Scientist: What surface does this 71-residue minibinder cover on its target, a DUF4252 domain-containing protein from Tenacibaculum?

The target sequence is: MKKLFFLATLFFSVVSYSQIEFVESTKVDIVGQVEFVYLEKVGDNESYNLFYKNINNPINEYVFFSFNNTDNDVEKLHQIMLRGFEEMPRNKFQIKANGDVIFFKYERGDDGEMRMQIQQYVSRDPDVMTVSKFLTLSEVNKLFQK

The starting binder is: DLERFLERLPRARSLEEARRIILRYYREVLGIEEPDDEQLRLAWKKNRRGNRRRALMFRLPGGLEAYVYLQ

Predicted starting complex, target first:
Amino acid sequence: MKKLFFLATLFFSVVSYSQIEFVESTKVDIVGQVEFVYLEKVGDNESYNLFYKNINNPINEYVFFSFNNTDNDVEKLHQIMLRGFEEMPRNKFQIKANGDVIFFKYERGDDGEMRMQIQQYVSRDPDVMTVSKFLTLSEVNKLFQK
Amino acid sequence: DLERFLERLPRARSLEEARRIILRYYREVLGIEEPDDEQLRLAWKKNRRGNRRRALMFRLPGGLEAYVYLQ
Repeated sequence: MKKLFFLATLFFSVVSYSQIEFVESTKVDIVGQVEFVYLEKVGDNESYNLFYKNINNPINEYVFFSFNNTDNDVEKLHQIMLRGFEEMPRNKFQIKANGDVIFFKYERGDDGEMRMQIQQYVSRDPDVMTVSKFLTLSEVNKLFQK
Repeated sequence: DLERFLERLPRARSLEEARRIILRYYREVLGIEEPDDEQLRLAWKKNRRGNRRRALMFRLPGGLEAYVYLQ
């Protein structure tokens, strides 16, 4: 009995320090994609992830935010992004998604066309901001299959 | 095979080891030598406690997406 309890205690301790968690897989449908940016539908519950490659990091890493499409939120997000191309704002747009704060920054590119960059703070360090590449209007439309 | 892969992956002790296991599966089972970012990517993932951690996110056959991370 003491050996079994001791082994069980050691097993729980090893599992706690292992830190590897394999999350069970889920069905994902790609809604749309451009190079380095993906919009995915996750499962059957109107859950979505938007992934972008963080171009501020030389290590190849992605960042994403999640949202639910419970009130036409996919279309609302697309329209918010499109509004900045028309308005050409000097200040970033800001939204919240599942407790995350997301910014959309608009700049005119070298070719004279407006472009949009997705920005997000992913850690507690306020000096660490992840950013996407700048997306053209055409790329934003392709991301939403439009 | 997929069953052996799923038994070995949770026992990885680092994301680097997990990546090597995933790459071996892609190469030896799926015939993919160099998966692209859609198939395998490093990403920031919220764990169940709400903390963001780096994770490997990868595709499995049948349109499935899975991930592994360290707490």

Colleague: It covers two strand edges, pairing with them through its first and third strands, along with nearby aromatic and acidic side chains. Every structure and binding outcome here is computed, not measured.

Scientist: Mutations are always in the binder, and the residues they touch are the target's. Leu9 in the first helix touches Phe22, and Tyr69 in the third strand hydrogen-bonds to Glu21. Would you expect L9M with Y69I to loosen the binder's hold?

Colleague: No, the predicted hold tightens, making this the best design so far. Met9 still meets Phe22, and Ile69 keeps the backbone bond to Glu21. The tyrosine's side-chain bond seems dispensable, though neither mutation can take sole credit.

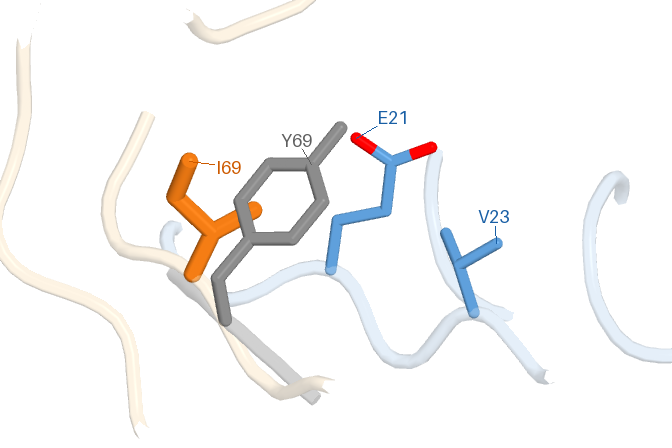
Y69I beside target Glu21 and Val23, with the old side chain gray, the new one orange and target residues blue. The close-ups each come from a single predicted structure, whose polar contacts are dashed; the text goes by what most predictions agree on, which may be fewer bonds.

Scientist: Arg48, in a loop, forms a salt bridge with Glu21. Would you keep R48V or drop it?

Colleague: Drop it; predicted binding suffers. Valine makes no lasting contact, and binder Arg41 also loses its bridge to target Glu40. The lost charge pairing probably matters.

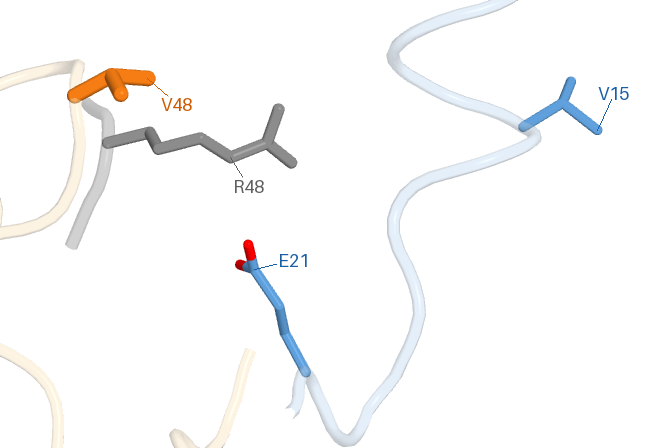
R48V with target Val15 and Glu21.

Scientist: Met57, in the second strand, rests against Phe51 and Phe64. M57V would impair recognition. True?

Colleague: True, in the predictions. Valine reaches neither ring, suggesting this patch needs a longer nonpolar side chain.

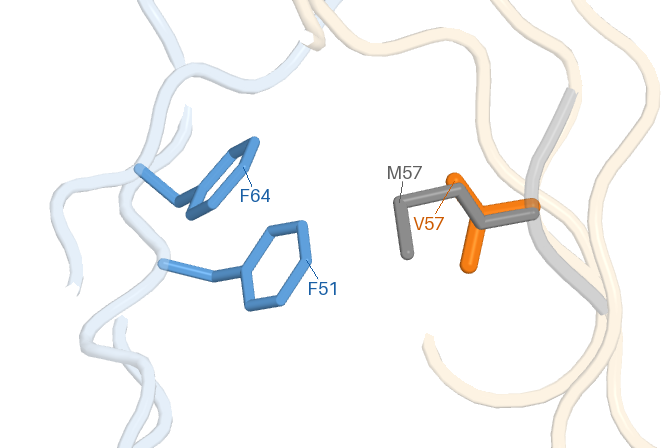
M57V with target Phe51 and Phe64.

Scientist: Leu70, in the third strand, leans on Ile20. Is binding weaker or stronger with L70E?

Colleague: Stronger, as modelled, so it carries forward. Glu70 only grazes Gln19 and Ile20, and the contacts don't explain the gain.

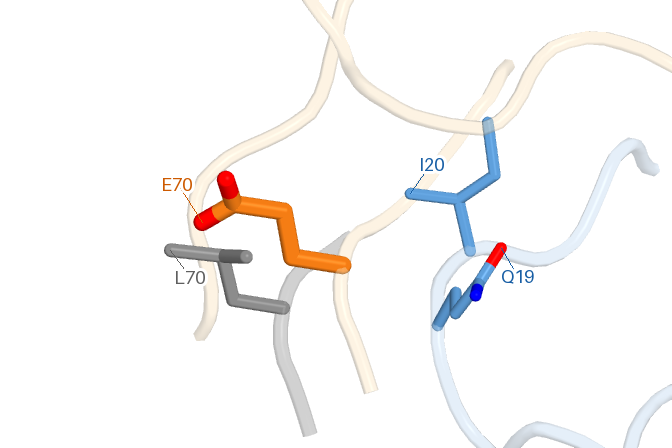
L70E with target Gln19 and Ile20.

Scientist: Pro10, in the first helix, has no regular target partner. Would you expect P10R to loosen the hold?

Colleague: Yes, the predicted hold loosens. Arg10 reaches Phe22 and bridges to Glu24, but binder Arg59 loses its bond to target Val28, and binder Ala66 leaves Phe22. Those losses may outweigh the gains.

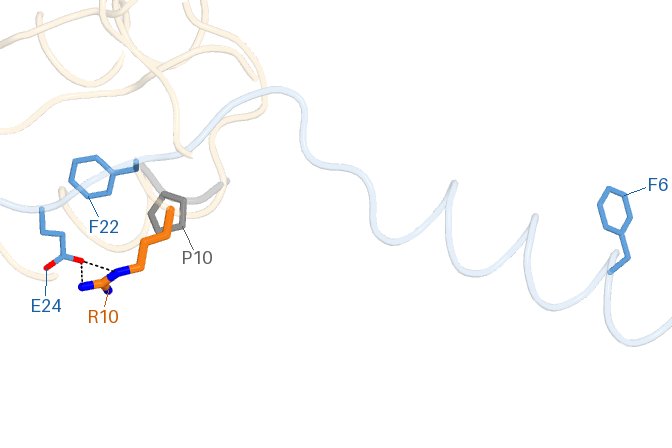
P10R with target Phe6, Phe22 and Glu24.

Scientist: In the first strand, Leu42 pairs with Tyr62's backbone, while loop residue Arg48 bridges to Glu21. In the third, Leu64 covers Ser25 through Lys27, and Glu65 pairs with Thr26, near acidic Glu40. Keep or drop a candidate with L42Y, R48H, L64S and E65H?

Colleague: Drop it; predicted binding suffers greatly. Tyr42 adds contact with Asn60 and Glu61, and His65 removes the like-charge pairing, but His48 loses the bridge and Ser64 only skims its strand. These losses plausibly dominate.

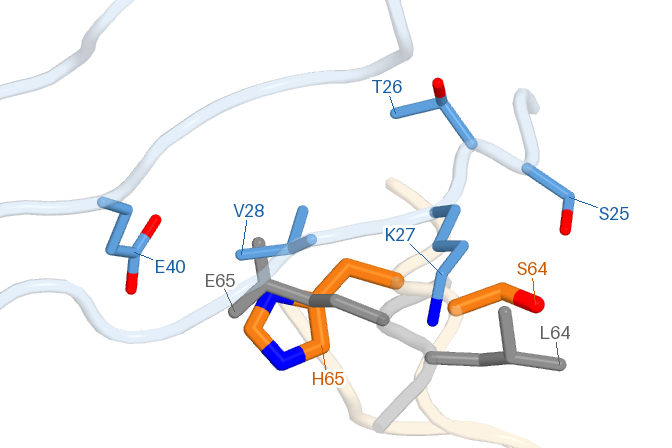
E65H and L64S with target Ser25 through Val28 and Glu40.

Scientist: Lys46, in the first strand, bonds to Asp100 and Asn98's backbone, and Ile69 pairs with Glu21. K46L with I69Y would impair recognition. True?

Colleague: True, predicted recognition falls sharply. Tyr69 lies against Glu21 and Val23, but Leu46 makes neither of lysine's polar links, which is the likelier cost.

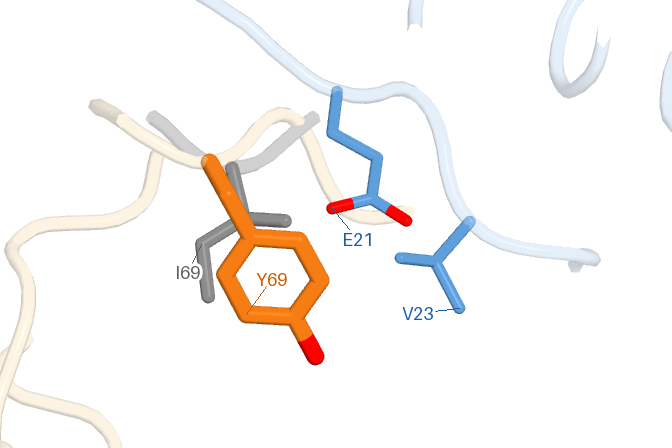
I69Y with target Glu21 and Val23.

Scientist: Arg54, in the second strand, bridges to Glu61. Weaker or stronger with R54K?

Colleague: Neither; predicted binding is about the same, and Arg54 stays. Lysine hardly reaches Glu61, so that bridge apparently contributes little.

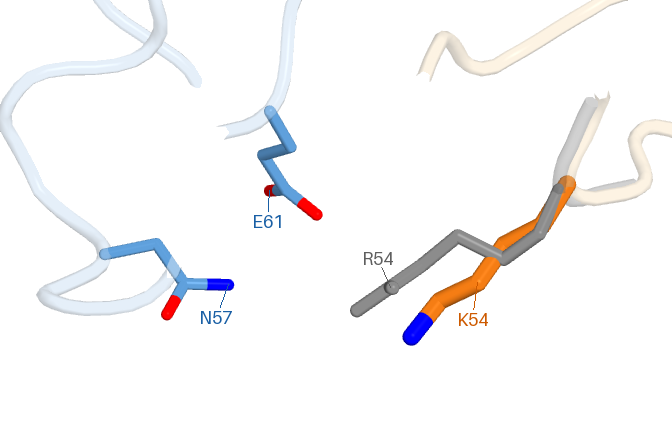
R54K with target Asn57 and Glu61.

Scientist: Arg41, in the first strand, bridges to Glu40 and lies across Phe51 and Tyr62. Leu42, Leu64 and Ile69 meet Tyr62, Ser25 through Lys27, and Glu21, respectively. Would R41G, L42W, L64Q and I69Y loosen the hold?

Colleague: Yes, the modelled hold loosens greatly. Gly41 loses arginine's contacts, Trp42 spreads over Ile59 through Glu61, and Gln64 hydrogen-bonds to Ser25 and Lys27. Tyr69 now pairs with Phe22, suggesting the strand has slipped, though no single cause is isolated.

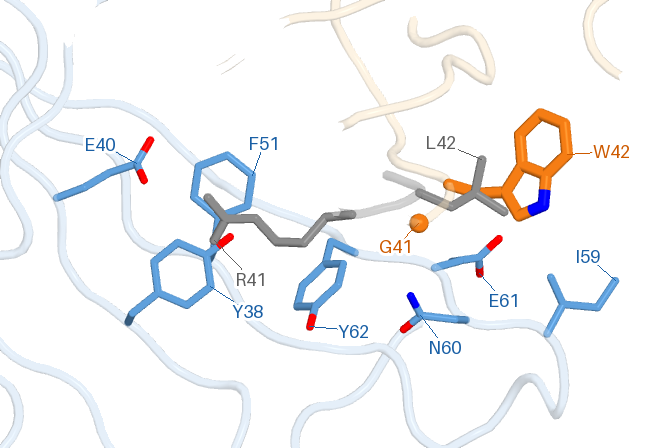
L42W and R41G with target Glu40, Phe51 and Ile59 through Tyr62.

Scientist: Lys45, in the first strand, touches Phe64, and loop residue Gly62 has no steady partner. Leu64 covers Ser25 through Lys27, and Glu70 grazes Gln19 and Ile20. Keep or drop K45E, G62W, L64D and E70M together?

Colleague: Drop them; predicted binding is far worse. The binder cannot be placed reliably on the target, so contacts offer no explanation.

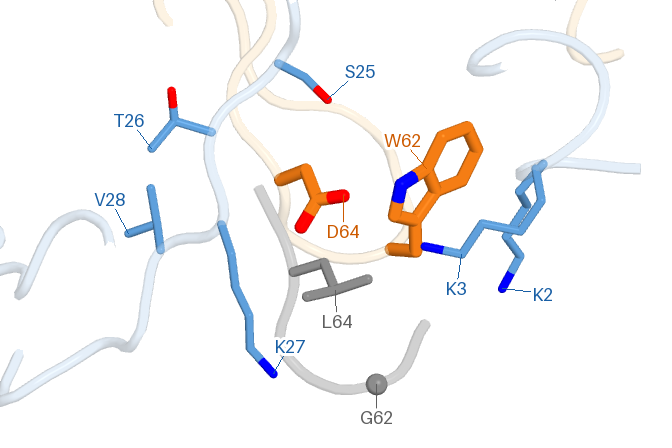
L64D and G62W with target Lys2, Lys3 and Ser25 through Val28.

Scientist: Leu64 covers that same stretch, while terminal Gln71 pairs with Gln19 and hydrogen-bonds to Glu21. L64R with Q71F would impair recognition. True?

Colleague: True, and the predicted loss is large. Arg64 bonds to Ser25 but leaves Lys27, perhaps repelled by its charge. Phe71 lies along Ser18 through Glu21 without glutamine's side-chain bond. Either could be responsible.

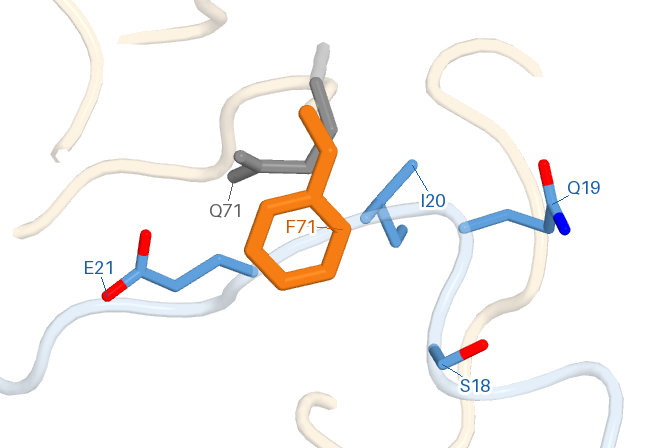
Q71F with target Ser18 through Glu21.

Scientist: Met9 touches Phe22, Pro10 lacks a partner, Lys45 touches Phe64, and Tyr67 in the third strand pairs with Val23. Weaker or stronger with M9V, P10R, K45A and Y67H?

Colleague: Stronger in the predictions, and this becomes the best design so far. Val9, Ala45 and His67 keep those contacts with smaller side chains, while Arg10 adds Phe22 and a bridge to Glu24. P10R hurt alone, but here binder Arg59 keeps its bond to target Val28, so its effect may depend on context.

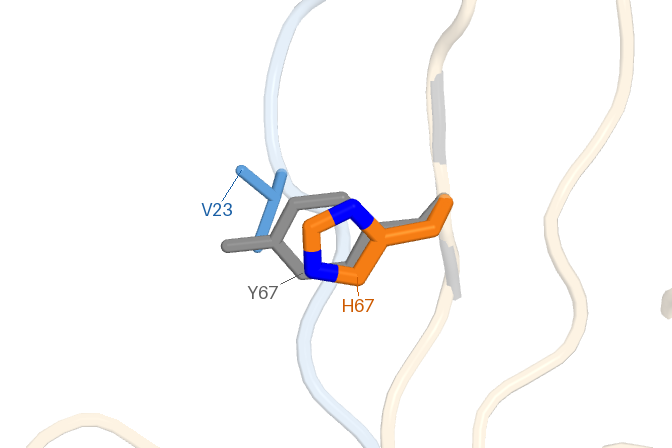
Y67H with target Val23.

Scientist: Leu42 bonds to Tyr62 only through its backbone. Would you expect L42D to loosen the hold?

Colleague: Yes, the computed hold loosens. The backbone bond survives, but binder Phe58 leaves target Phe22. Aspartate generally suits strands poorly, and nearby target Glu61 may repel it.

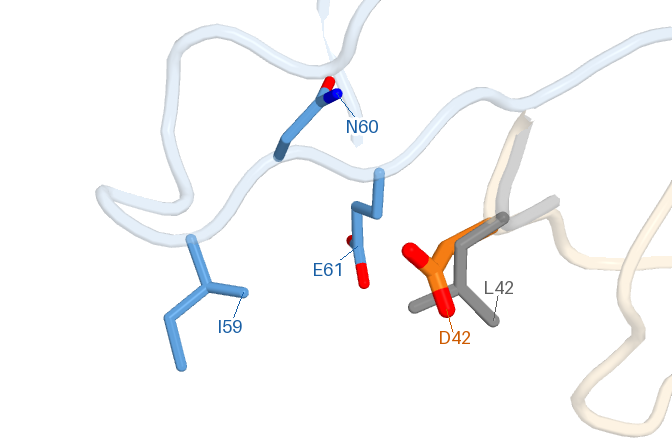
L42D with target Ile59, Asn60 and Glu61.

Scientist: Loop residue Ser14 brushes Ile20, and Leu42 pairs with Tyr62. Keep or drop S14D with L42M?

Colleague: Drop it; predicted binding suffers. Both contacts persist, but binder Phe58 and Arg59 no longer nestle against target Phe22 and Val28, so the cost may be indirect.

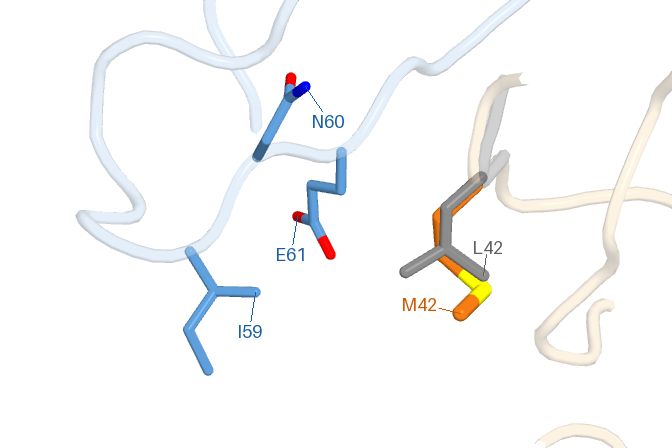
L42M with target Ile59, Asn60 and Glu61.

Scientist: Ala43, in the first strand, touches Tyr62, and Lys46 links Asn98 and Asp100. A43L with K46R would impair recognition. True?

Colleague: True, as modelled. Leu43 adds Phe51 and Phe64, while Arg46 keeps Asp100 but loses Asn98. The leucine may crowd the interface, or lysine may fit its site better.

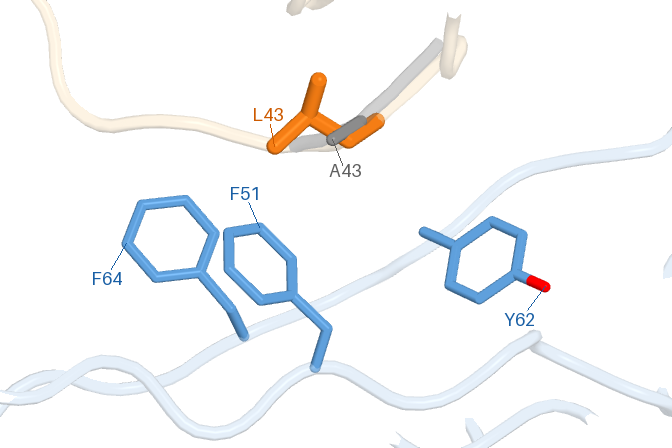
A43L with target Phe51, Tyr62 and Phe64.

Scientist: Ala43 touches Tyr62, and Arg59 in the second strand rests on Val28 and bonds to its backbone. Weaker or stronger with A43I and R59V?

Colleague: Much weaker, by prediction. Ile43 adds Phe64, but Val59 loses touch with the target. Valine's side chain cannot donate that hydrogen bond, a likely cost, though bulk at 43 may contribute.

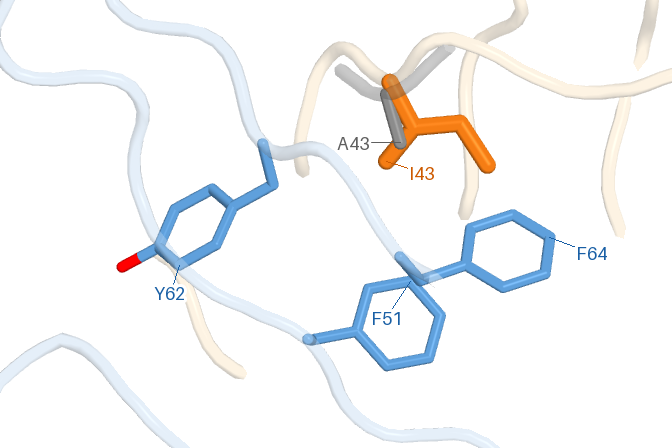
A43I with target Phe51, Tyr62 and Phe64.

Scientist: Leu15, in the second helix, sits against Ile20, and Leu42 pairs with Tyr62. Would L15H with L42M loosen the hold?

Colleague: Yes, it is predicted to loosen. Met42 keeps its pairing, but His15 scarcely meets Ile20, which probably prefers a nonpolar partner. Binder Arg41 and Arg59 also lose their polar links to target Glu40 and Val28.

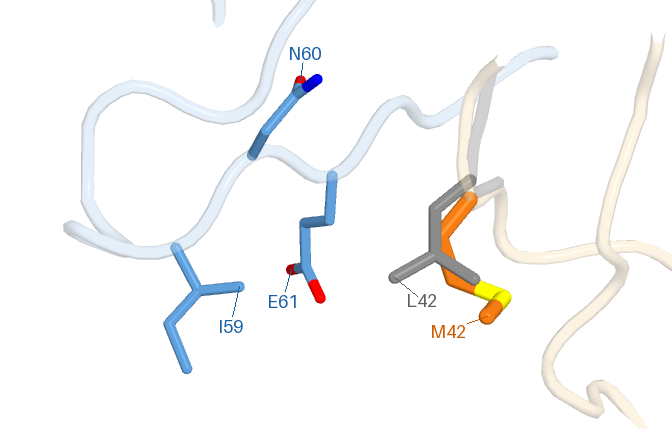
L42M with target Ile59, Asn60 and Glu61.

Scientist: Arg52, in the second strand, bridges to Asp100, hydrogen-bonds to Gln120 and touches Val122. Keep or drop R52Y?

Colleague: Drop it; computed binding suffers. Tyr52 keeps Val122 and hydrogen-bonds to Asp100, but loses Gln120. A neutral hydroxyl seems a poor substitute for arginine's charge and multiple donors.

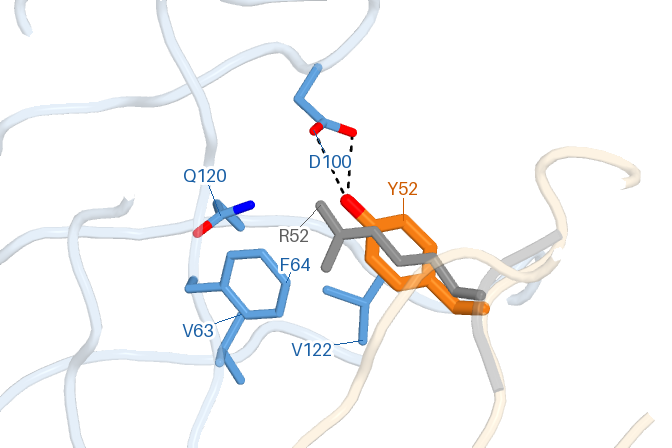
R52Y with target Asp100, Gln120 and Val122.

Scientist: Loop residue Ala12 grazes Ile20, and Leu15 sits against it. A12L with L15I would impair recognition. True?

Colleague: True, predicted recognition is much poorer. Ile15 has no stable contact, and Leu12 brushes Ile59 instead, suggesting that this region or the whole binder has moved.

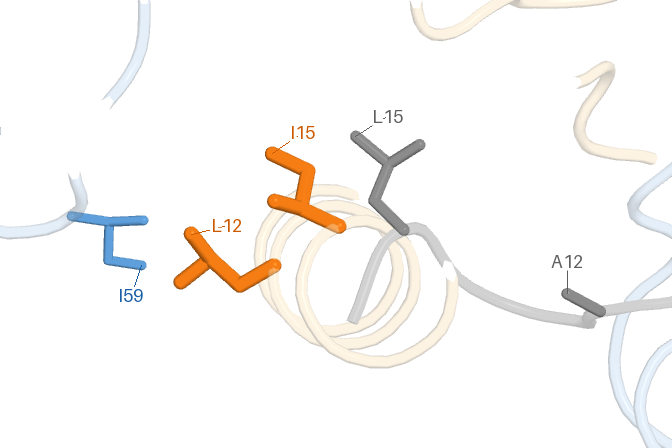
A12L and L15I with target Ile59, the old binder laid onto the new pose.

Scientist: Which design is best overall?

Colleague: The one carrying L9V, P10R, K45A, Y67H, Y69I and L70E relative to the start. Its predicted binding is far better, and its interface is modelled with confidence.

Its sequence is: DLERFLERVRRARSLEEARRIILRYYREVLGIEEPDDEQLRLAWAKNRRGNRRRALMFRLPGGLEAHVIEQ

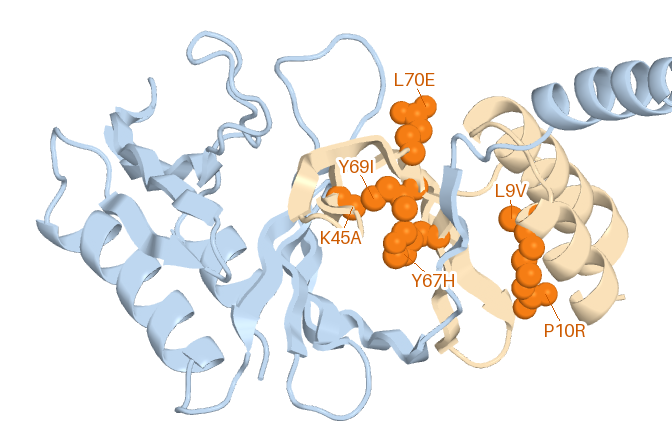
The final complex, with the target pale blue, the binder pale orange and side chains that differ from the start as orange spheres.

Scientist: What does this target want from a binder?

Colleague: The predictions favor backbone pairing along target Gln19 through Val28 and at Tyr62, supported by well-placed positive side chains. Binder Arg41 meets target Glu40, Arg48 meets Glu21, Lys46 and Arg52 share Asp100, and Arg59 reaches Val28's backbone. They also favor nonpolar side chains that fit closely: binder Met57 on target Phe51, Leu15 on Ile20, and Leu64 on Thr26 and Lys27, with leucine kept at binder position 42 and alanine at 43. Position 70 does better with glutamate than leucine.

Single mutations argue against removing the charge at binder 48 or 52, shortening 57, or putting aspartate at 42. The case against bulk at 43, polar residues at 64 and replacements at 15, 41, 46 or 59 is less certain, because it rests on combined mutations. Extra contacts alone do not ensure better predicted binding, especially when others are lost elsewhere.